Client: A tryptophan stands out at this site on the head-to-tail stopper, set in a strand between a glutamate and an arginine. What suits a nanobody facing it?

The target sequence is MERIDVWRGEAETDADGNTVQGPLTLITSFDGLVAPASTPETVSEESSGVTFDHTIYIRSAEPTGILDTDLIGVRGRRVPVDGVVCEWRKHDGTHVGDVVNVKLKEG

The starting nanobody is DVQLVESGGGVVQPGGSLRLSCVASGYIDDDYLLGWYRQAPGKEREKVAHIAGYSGTYYADSAKGRFTISRDESKNTVYLQMNSLRPEDTAAYYCRAIDVDDEADYWGQGTLVTVSS

Co-folded model of the target and the binder:
Amino acid sequence: MERIDVWRGEAETDADGNTVQGPLTLITSFDGLVAPASTPETVSEESSGVTFDHTIYIRSAEPTGILDTDLIGVRGRRVPVDGVVCEWRKHDGTHVGDVVNVKLKEG
Amino acid sequence: DVQLVESGGGVVQPGGSLRLSCVASGYIDDDYLLGWYRQAPGKEREKVAHIAGYSGTYYADSAKGRFTISRDESKNTVYLQMNSLRPEDTAAYYCRAIDVDDEADYWGQGTLVTVSS
């Protein structure tokens, strides 16, 4: 299990009326299991500039509240959420946690 | 410990359907994340679908609308129903099970799907 930080920027309006992202703020933290998307435990090979590609599993009694526009602090990096956050439920409908895919491309 | 065995692969024509099965030899409860991945020749393995528990389904864009992941707890089995198959779906398909509590990550040996006329 590893520490997972959730960072979020608020939408702001600049002097010209354009919508821009404001400063990132630490919203909350969780403990999560970080699993690589295709190979165990290392980001050792670049494919099309991808430097971090993982699936994060977070157990929680309540939904985490992580948005698909958040940045995830994990292993010393801030990594964008890739796709949508998936709710993890038992057969009887009980919430177990969320599954968050994260992917970072550089270049 | 869990062992996963895939079956149901084969050769089909474009537009055809296949149902892949993955039978687990160990106990798999609601706390497992189950998924299907594929690897085409010369490409990296990619996620096709996952199911978290019984309702948290995810599909890659390439699979949406054509593939359905499901599970049958009484048979300890996870399925991938693949419809409207295309030549681009040709790959080895792998079952994956993750036990989040034990941080255990299991893969099957794969089943080959070939889509060609």
């Amino acid at each position: 299990m590893e520490r997972i930080d959730v960072w979020r920027g608020e939408a702001e309006t600049d002097a010209d009326g354009n919508t821009v992202q404001g400063p990132l703020t630490l919203i909350t933290s969780f403990d999560g299991l970080v699993a690589p998307a295709s190979t165990p435990e290392t980001v050792s090979e670049e494919s099309s500039g991808v430097t971090f590609d993982h699936t994060i599993y977070i157990r929680s009694a309540e939904p985490t509240g992580i948005l698909d526009t958040d940045l995830i602090g994990v292993r010393g990096r801030r990594v964008p959420v890739d796709g949508v956050v998936c709710e993890w439920r038992k057969h009887d409908g009980t919430h177990v946690g969320d599954v968050v895919n994260v992917k970072l491309k550089e270049g | 410990d869990v062992q996963l065995v895939e079956s149901g692969g084969g050769v089909v024509q474009p537009g055809g359907s296949l149902r892949l099965s993955c039978v687990a030899s160990g106990y798999i409860d609601d706390d497992y994340l189950l998924g299907w991945y594929r690897q085409a020749p010369g490409k990296e393995r990619e996620k096709v679908a996952h199911i978290a528990g019984y309702s948290g389904t995810y599909y890659a864009d390439s699979a949406k609308g054509r593939f359905t992941i499901s599970r049958d707890e009484s048979k300890n089995t996870v399925y991938l129903q693949m419809n409207s198959l295309r030549p681009e779906d040709t790959a080895a398909y792998y079952c994956r099970a993750i036990d989040v509590d034990d941080e255990a990550d299991y893969w099957g040996q794969g089943t080959l799907v070939t889509v060609s006329s």

Consultant: Every structure and binding effect here is predicted by computation rather than measured. Numbering is sequential along each chain, not by an antibody scheme. Substitutions are always in the nanobody, and each variant is built on and compared with the reference, the best design so far.

Client: Characterise the outcome of tyrosine 54 to phenylalanine, serine 55 to alanine and threonine 57 to arginine, in CDR2.

Consultant: The starting design has no reliable pose, so these residues have no assignable partners. Predicted binding is essentially unchanged, and the pose stays uncertain.

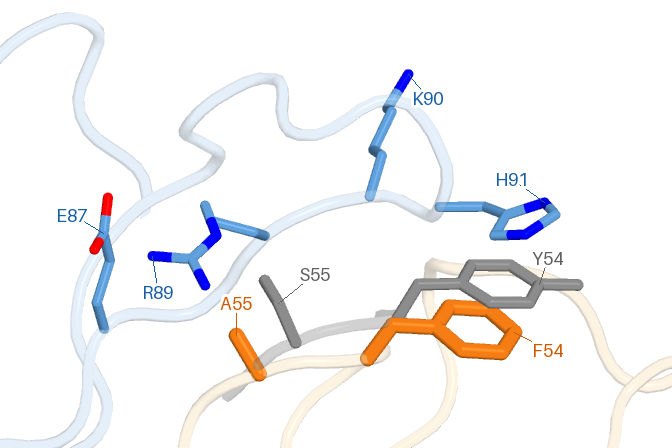
Tyrosine 54 to phenylalanine and serine 55 to alanine near target Glu87, Arg89, Lys90 and His91, with old side chains gray, new ones orange and target residues blue. In every panel, a dashed line is a polar contact in that particular model; only those that persist from model to model count as bonds in the text.

Client: Are aspartate 31 to asparagine, glycine 56 to leucine and valine 100 to isoleucine, one in each CDR, deleterious?

Consultant: Again the originals have no known contacts. Yes, the set is predicted to be deleterious. With neither design convincingly placed, no structural explanation is available.

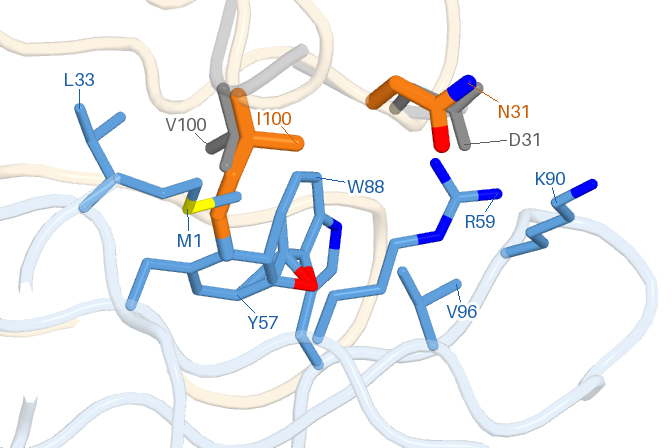
Valine 100 to isoleucine and aspartate 31 to asparagine, with target Leu33, Tyr57, Arg59 and Trp88.

Client: How do tyrosine 54 to glycine, serine 55 to alanine and glycine 56 to serine alter recognition?

Consultant: These also start without defined partners. Predicted recognition improves greatly, and this becomes the reference. Gly54 forms a backbone-to-backbone hydrogen bond with target Arg89, Ala55 grazes that arginine, and Ser56 hydrogen-bonds to the backbone of target Glu87 and Arg89. Shedding the ring may let CDR2 approach the target's main chain, though the three substitutions share the credit.

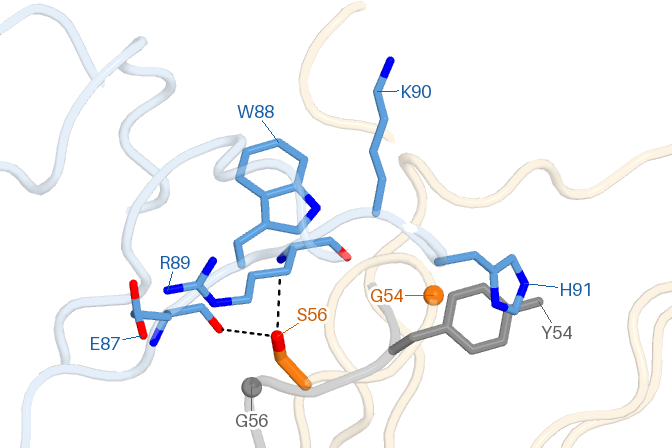
Tyrosine 54 to glycine and glycine 56 to serine, with target Glu87, Trp88 and Arg89.

Client: What is the outcome of leucine 33 to tyrosine, in CDR1?

Consultant: The leucine rests against target Tyr57 and Trp88. Modelled binding improves, so the tyrosine is carried forward. It keeps both partners and reaches target Val99, probably covering more of this hydrophobic patch. Binder Val100 gains contact with target Met1, while binder Asp30 stops packing against target His91.

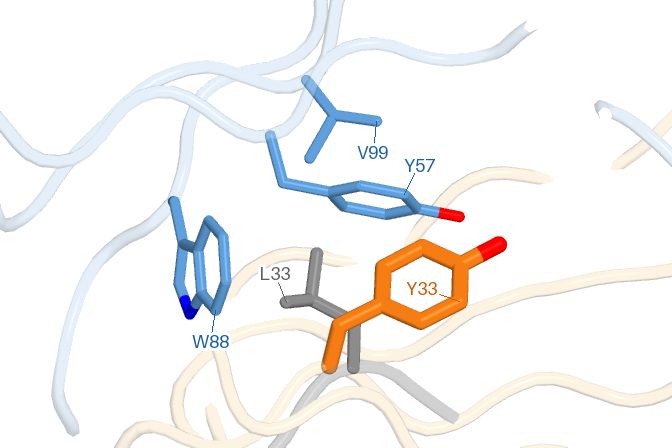
Leucine 33 to tyrosine, with target Tyr57, Trp88 and Val99.

Client: Do serine 56 to tyrosine, isoleucine 98 to valine and aspartate 99 to glutamate harm binding?

Consultant: Ser56 bonds to the backbone of target Glu87 and Arg89; in CDR3, Ile98 lies against target Tyr57 and Asp99 brushes target Leu33. Yes, the predicted harm is large. Tyr56 packs against its predecessor's partners and bonds to Arg89, but the backbone bonds disappear. Val98 keeps its contact, while Glu99 has no lasting one. The binder also loses contacts with target Leu33, Ala37 and Ser38 while gaining others, suggesting a shifted fit.

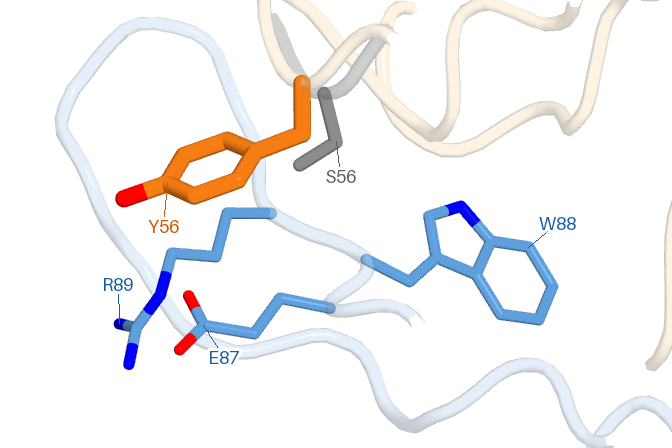
Serine 56 to tyrosine, with target Glu87, Trp88 and Arg89.

Client: How does recognition respond to tyrosine 33 to tryptophan, glycine 54 to leucine and isoleucine 98 to leucine?

Consultant: Tyr33 covers target Tyr57, Trp88 and Val99, and Ile98 shares Tyr57. In this reference, Gly54's backbone bonds to target His91. Computed recognition worsens sharply, leaving no dependable pose. Added bulk at 33 or 54 could be responsible.

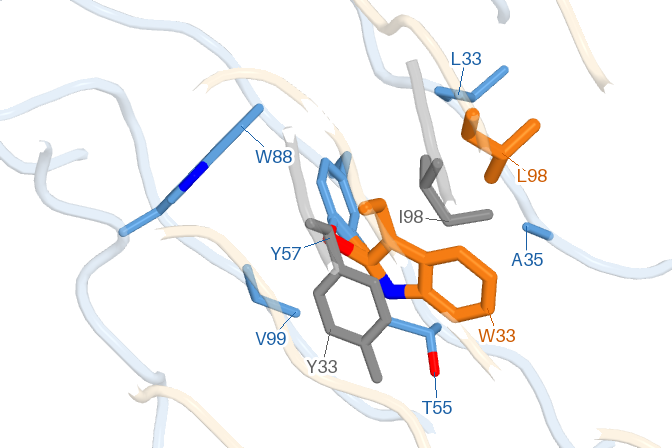
Tyrosine 33 to tryptophan and isoleucine 98 to leucine, with target Tyr57, Trp88 and Val99.

Client: Characterise alanine 52 to methionine, tyrosine 58 to methionine and valine 100 to tryptophan.

Consultant: Ala52 sits against target Trp88, Tyr58 against target Cys86, and Val100 among target Met1, Leu33, Tyr57, Arg59 and Trp88. Predicted binding is severely impaired, and the pose becomes uncertain. Two small, closely packed residues grow at once, so crowding is plausible.

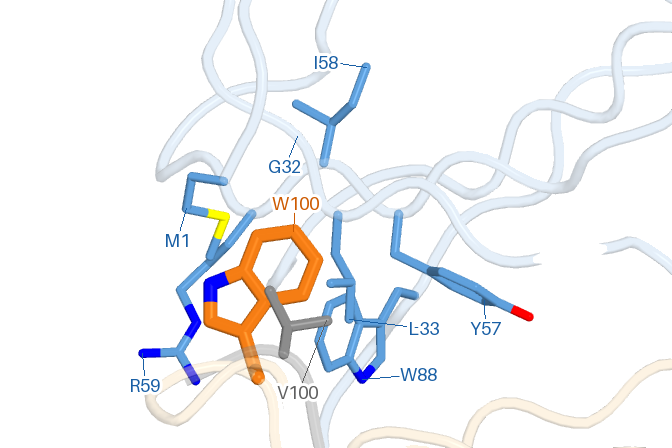
Valine 100 to tryptophan, with target Met1, Leu33, Tyr57, Arg59 and Trp88.

Client: Are glycine 54 to arginine, serine 56 to asparagine and aspartate 101 to glutamate deleterious?

Consultant: Gly54 bonds to target His91, Ser56 to the target backbone, and Asp101 forms a salt bridge with target Arg59. Yes, strongly so in the prediction, with no settled pose. Arg54 would bring bulk and positive charge near target Arg89 and Lys90, but its share is unknown.

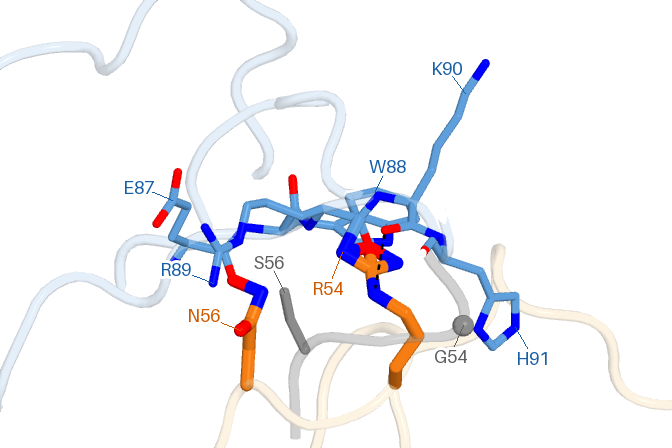
Serine 56 to asparagine and glycine 54 to arginine, with target Glu87, Arg89, Lys90 and His91.

Client: How does alanine 55 to serine affect recognition?

Consultant: The alanine only skims target Arg89, Lys90 and His91. Predicted recognition is about the same, and the reference stands. Serine skims the first two, and binder Asp30 and Asp31 add contacts with target His91 and Arg59. Such a peripheral position seems to accept either small residue.

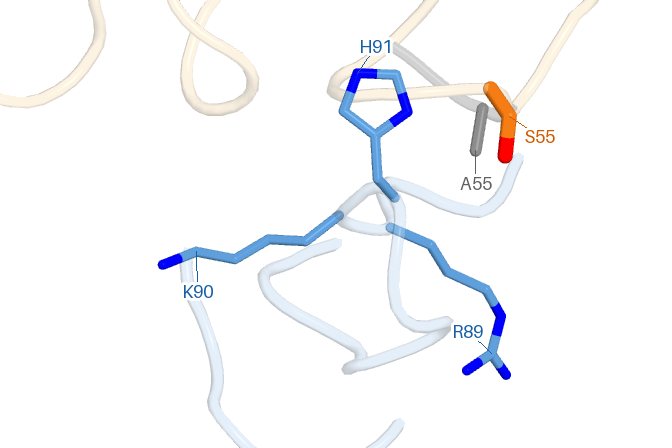
Alanine 55 to serine, with target Arg89, Lys90 and His91.

Client: What comes of aspartate 30 to glycine, aspartate 31 to glutamine and arginine 96 to lysine?

Consultant: Asp30 pairs with target Lys90. Asp31 pairs with target Arg59 and bonds through its backbone to target Trp88, while Arg96 bonds to the backbone of target Pro36 and Ala37. Modelled binding is badly impaired, without a trustworthy pose. Both acids are gone, and lysine lacks arginine's forked hydrogen-bonding group; either loss could matter.

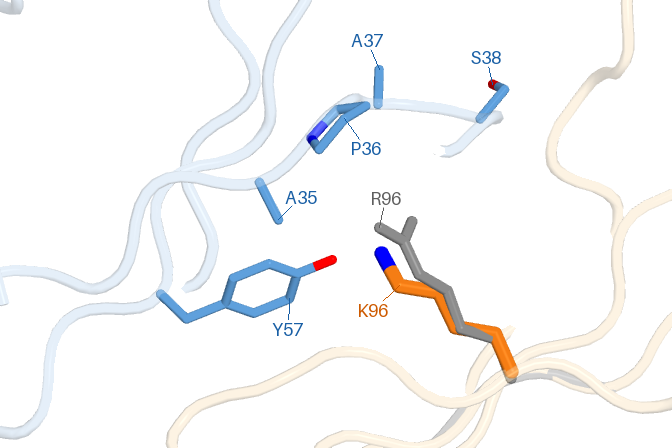
Arginine 96 to lysine, laid onto the reference's pose, with target Pro36, Ala37 and Ser38.

Client: Is it damaging to combine aspartate 30 to glutamate, aspartate 31 to serine and glycine 53 to aspartate?

Consultant: The aspartates bridge to target Lys90 and Arg59, and Gly53 lightly touches the target from Trp88 to His91. Yes, the predicted damage is large. Glu30 keeps the Lys90 bridge, and Asp53 meets Lys90 and bonds to His91's backbone. However, Ser31 loses the Arg59 bridge, and binder Tyr33 leaves target Trp88. Those losses probably outweigh the additions.

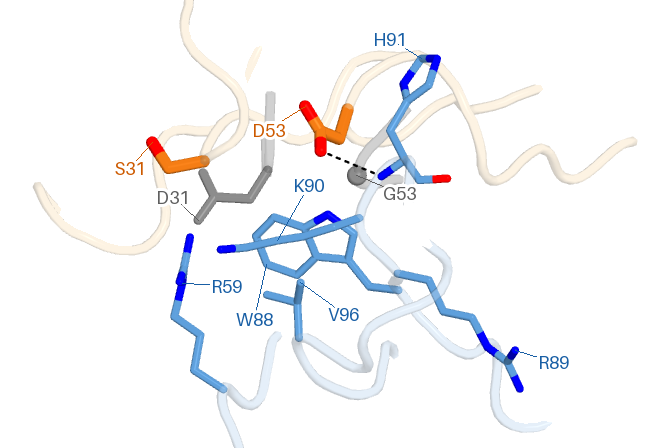
Glycine 53 to aspartate and aspartate 31 to serine, with target Arg59, Trp88, Lys90 and His91.

Client: What happens to recognition with alanine 55 to glycine, tyrosine 58 to tryptophan and aspartate 99 to serine?

Consultant: Tyr58 leans on target Cys86, while the other two make only glancing contacts. Predicted recognition is much worse, and no clear pose emerges. The larger ring may fit poorly, or the loops may change shape; the contacts cannot distinguish these.

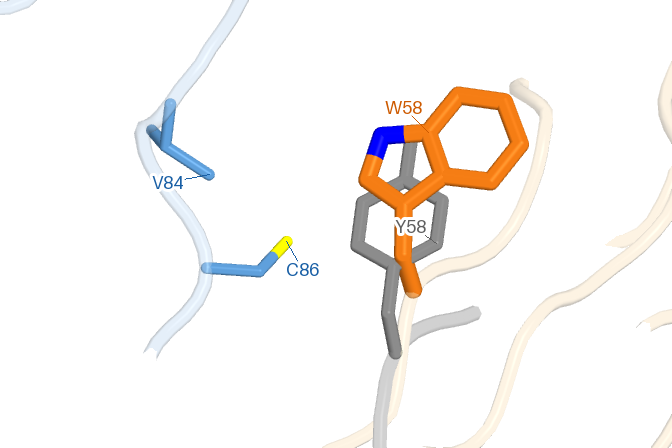
Tyrosine 58 to tryptophan, with target Val84 and Cys86.

Client: Characterise valine 100 to glutamate on its own.

Consultant: The valine nestles among target Met1, Leu33, Tyr57, Arg59 and Trp88. Computed binding is heavily impaired, with no credible pose. Despite the nearby arginine, these surroundings are mostly hydrophobic, so burying a charge is probably costly.

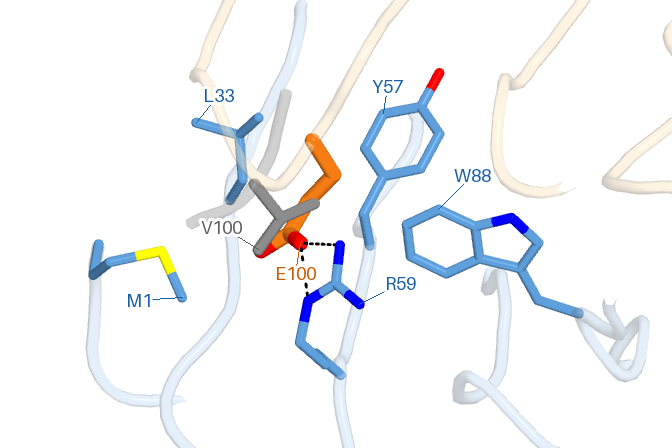
Valine 100 to glutamate, with target Leu33, Tyr57, Arg59 and Trp88.

Client: Is tyrosine 33 to tryptophan deleterious by itself?

Consultant: The tyrosine touches target Tyr57, Trp88 and Val99. Yes, it is predicted to be highly deleterious. Tryptophan touches the same three, so the contacts do not explain the drop. Its double ring may exceed the space that accommodates leucine or tyrosine.

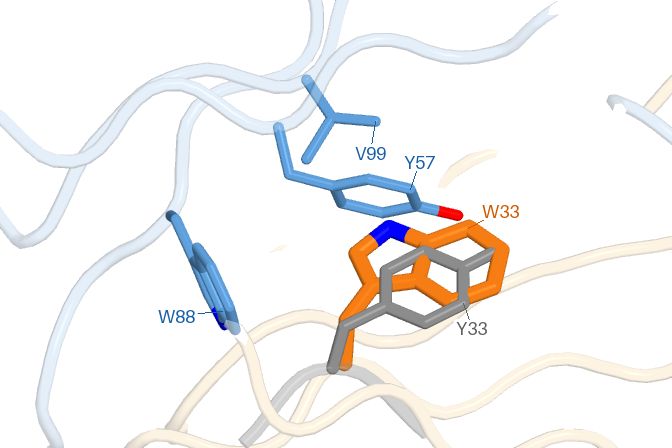
Tyrosine 33 to tryptophan, with target Tyr57, Trp88 and Val99.

Client: How do aspartate 30 to arginine, tyrosine 32 to phenylalanine and serine 56 to threonine change recognition?

Consultant: Asp30 pairs with target Lys90, Tyr32 grazes target Trp88, and Ser56 bonds to the target backbone. Modelled recognition falls steeply, and the placement becomes unreliable. Arg30 would face a like charge, and threonine's extra methyl might crowd the backbone, but neither is tested alone.

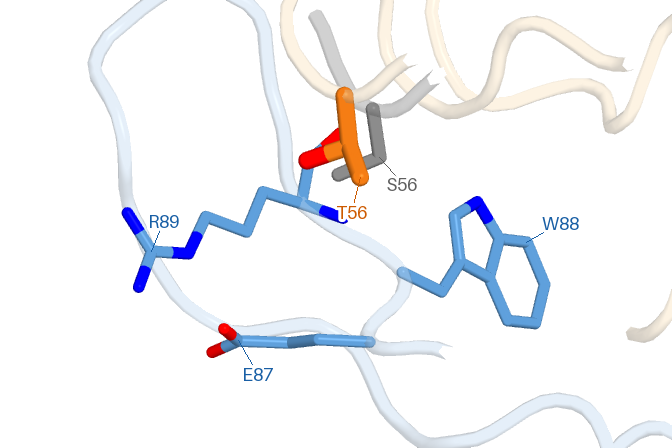
Serine 56 to threonine, with target Glu87, Trp88 and Arg89.

Client: What is the outcome of aspartate 31 to glutamate, tyrosine 32 to histidine and tyrosine 33 to leucine?

Consultant: Asp31 engages target Arg59 and Trp88, Tyr32 brushes Trp88, and Tyr33 spans target Tyr57, Trp88 and Val99. Predicted binding improves, making this the reference. Glu31 bridges to both Arg59 and target Lys90 while keeping the backbone bond to Trp88. His32 remains marginal, and Leu33 gives up Val99. Binder Ala52 and Asp30 gain bonds to the backbone of target Arg89 and His91 respectively, although binder Val100 loses target Met1 and Arg59. The longer acid's reach may explain the gain.

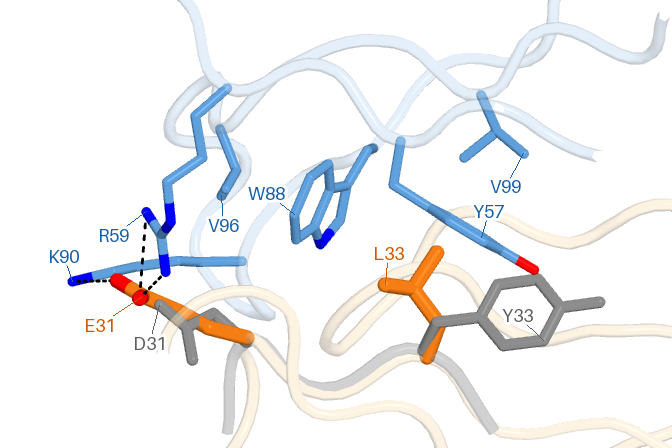
Aspartate 31 to glutamate and tyrosine 33 to leucine, with target Tyr57, Arg59, Trp88 and Lys90.

Client: Does glutamate 31 to aspartate hurt binding?

Consultant: The glutamate links target Arg59, Lys90 and Trp88. Yes, the predicted loss is large. Aspartate keeps only the Arg59 bridge, and binder Ala52 loses its bond to target Arg89. In this background, the extra methylene appears necessary to reach both positive charges.

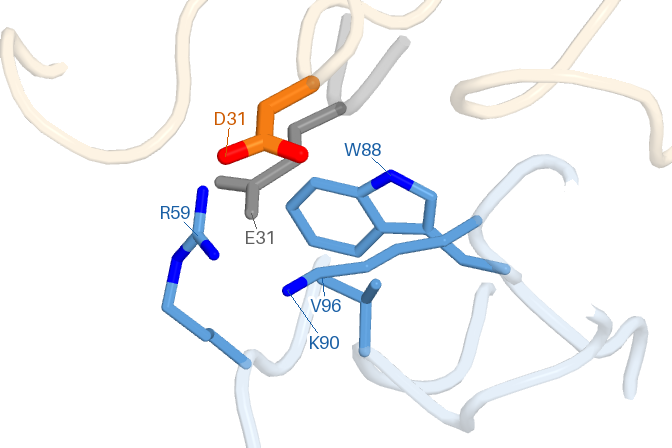
Glutamate 31 to aspartate, with target Arg59, Trp88 and Lys90.

Client: How does glycine 54 to glutamate alter recognition?

Consultant: The glycine now pairs backbone to backbone with target Arg89. Predicted recognition worsens greatly. Glutamate touches and bonds to target His91, and binder Ser56 gains a bond to target Glu87, but positions 52 and 54 both lose their Arg89 bonds. Binder Arg45 also leaves target Pro40. A side chain here probably disrupts the close main-chain pairing.

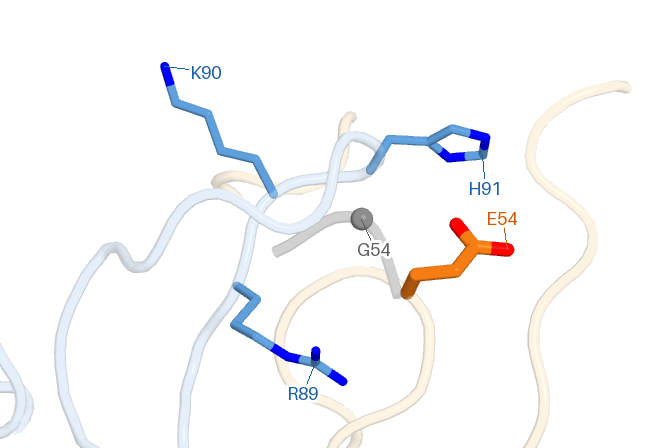
Glycine 54 to glutamate, with target Arg89, Lys90 and His91.

Client: Which design comes out best overall?

Consultant: The one carrying Glu31, His32, Gly54, Ala55 and Ser56, with position 33 back at leucine. It has a confidently modelled interface and far better predicted binding than the start.

Its sequence is DVQLVESGGGVVQPGGSLRLSCVASGYIDDEHLLGWYRQAPGKEREKVAHIAGGASTYYADSAKGRFTISRDESKNTVYLQMNSLRPEDTAAYYCRAIDVDDEADYWGQGTLVTVSS

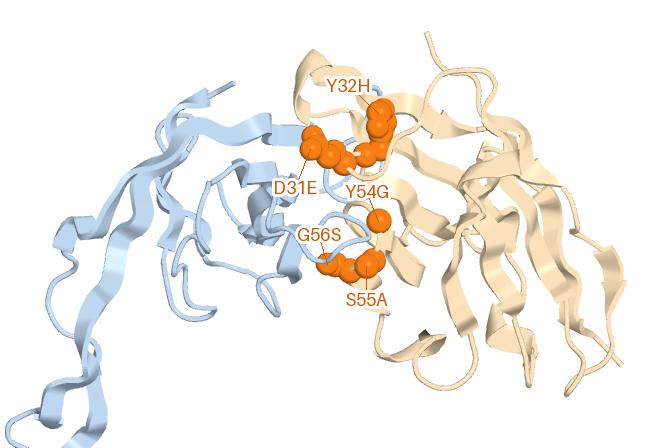
The final complex, with the target pale blue, the binder pale orange and side chains that differ from the start as orange spheres.

Client: So what does this target want from a binder?

Consultant: The predictions favor moderately sized hydrophobic residues around target Tyr57 and Trp88: leucine or tyrosine at binder position 33, with Ile98 and Val100 alongside. They favor acids facing target Arg59 and Lys90, especially Glu31, which reaches both, supported by Asp101. They also favor a compact CDR2, with Ala52, Gly54 and Ser56 hydrogen-bonding to target Arg89's backbone and alanine or serine at 55.

Other modelled contacts are untested individually: binder Asp30 against target Lys90 and His91, His50 and Tyr58 against target Cys86, and Arg96 with framework Tyr37, Arg45 and Trp107 along target Pro36 to Pro40.

The clearest things to avoid, by prediction, are tryptophan at 33, glutamate at 54 or 100, and shortening Glu31. Enlarging the small CDR2 residues or removing CDR1's acids also looks unfavorable, though that evidence comes mostly from combined substitutions.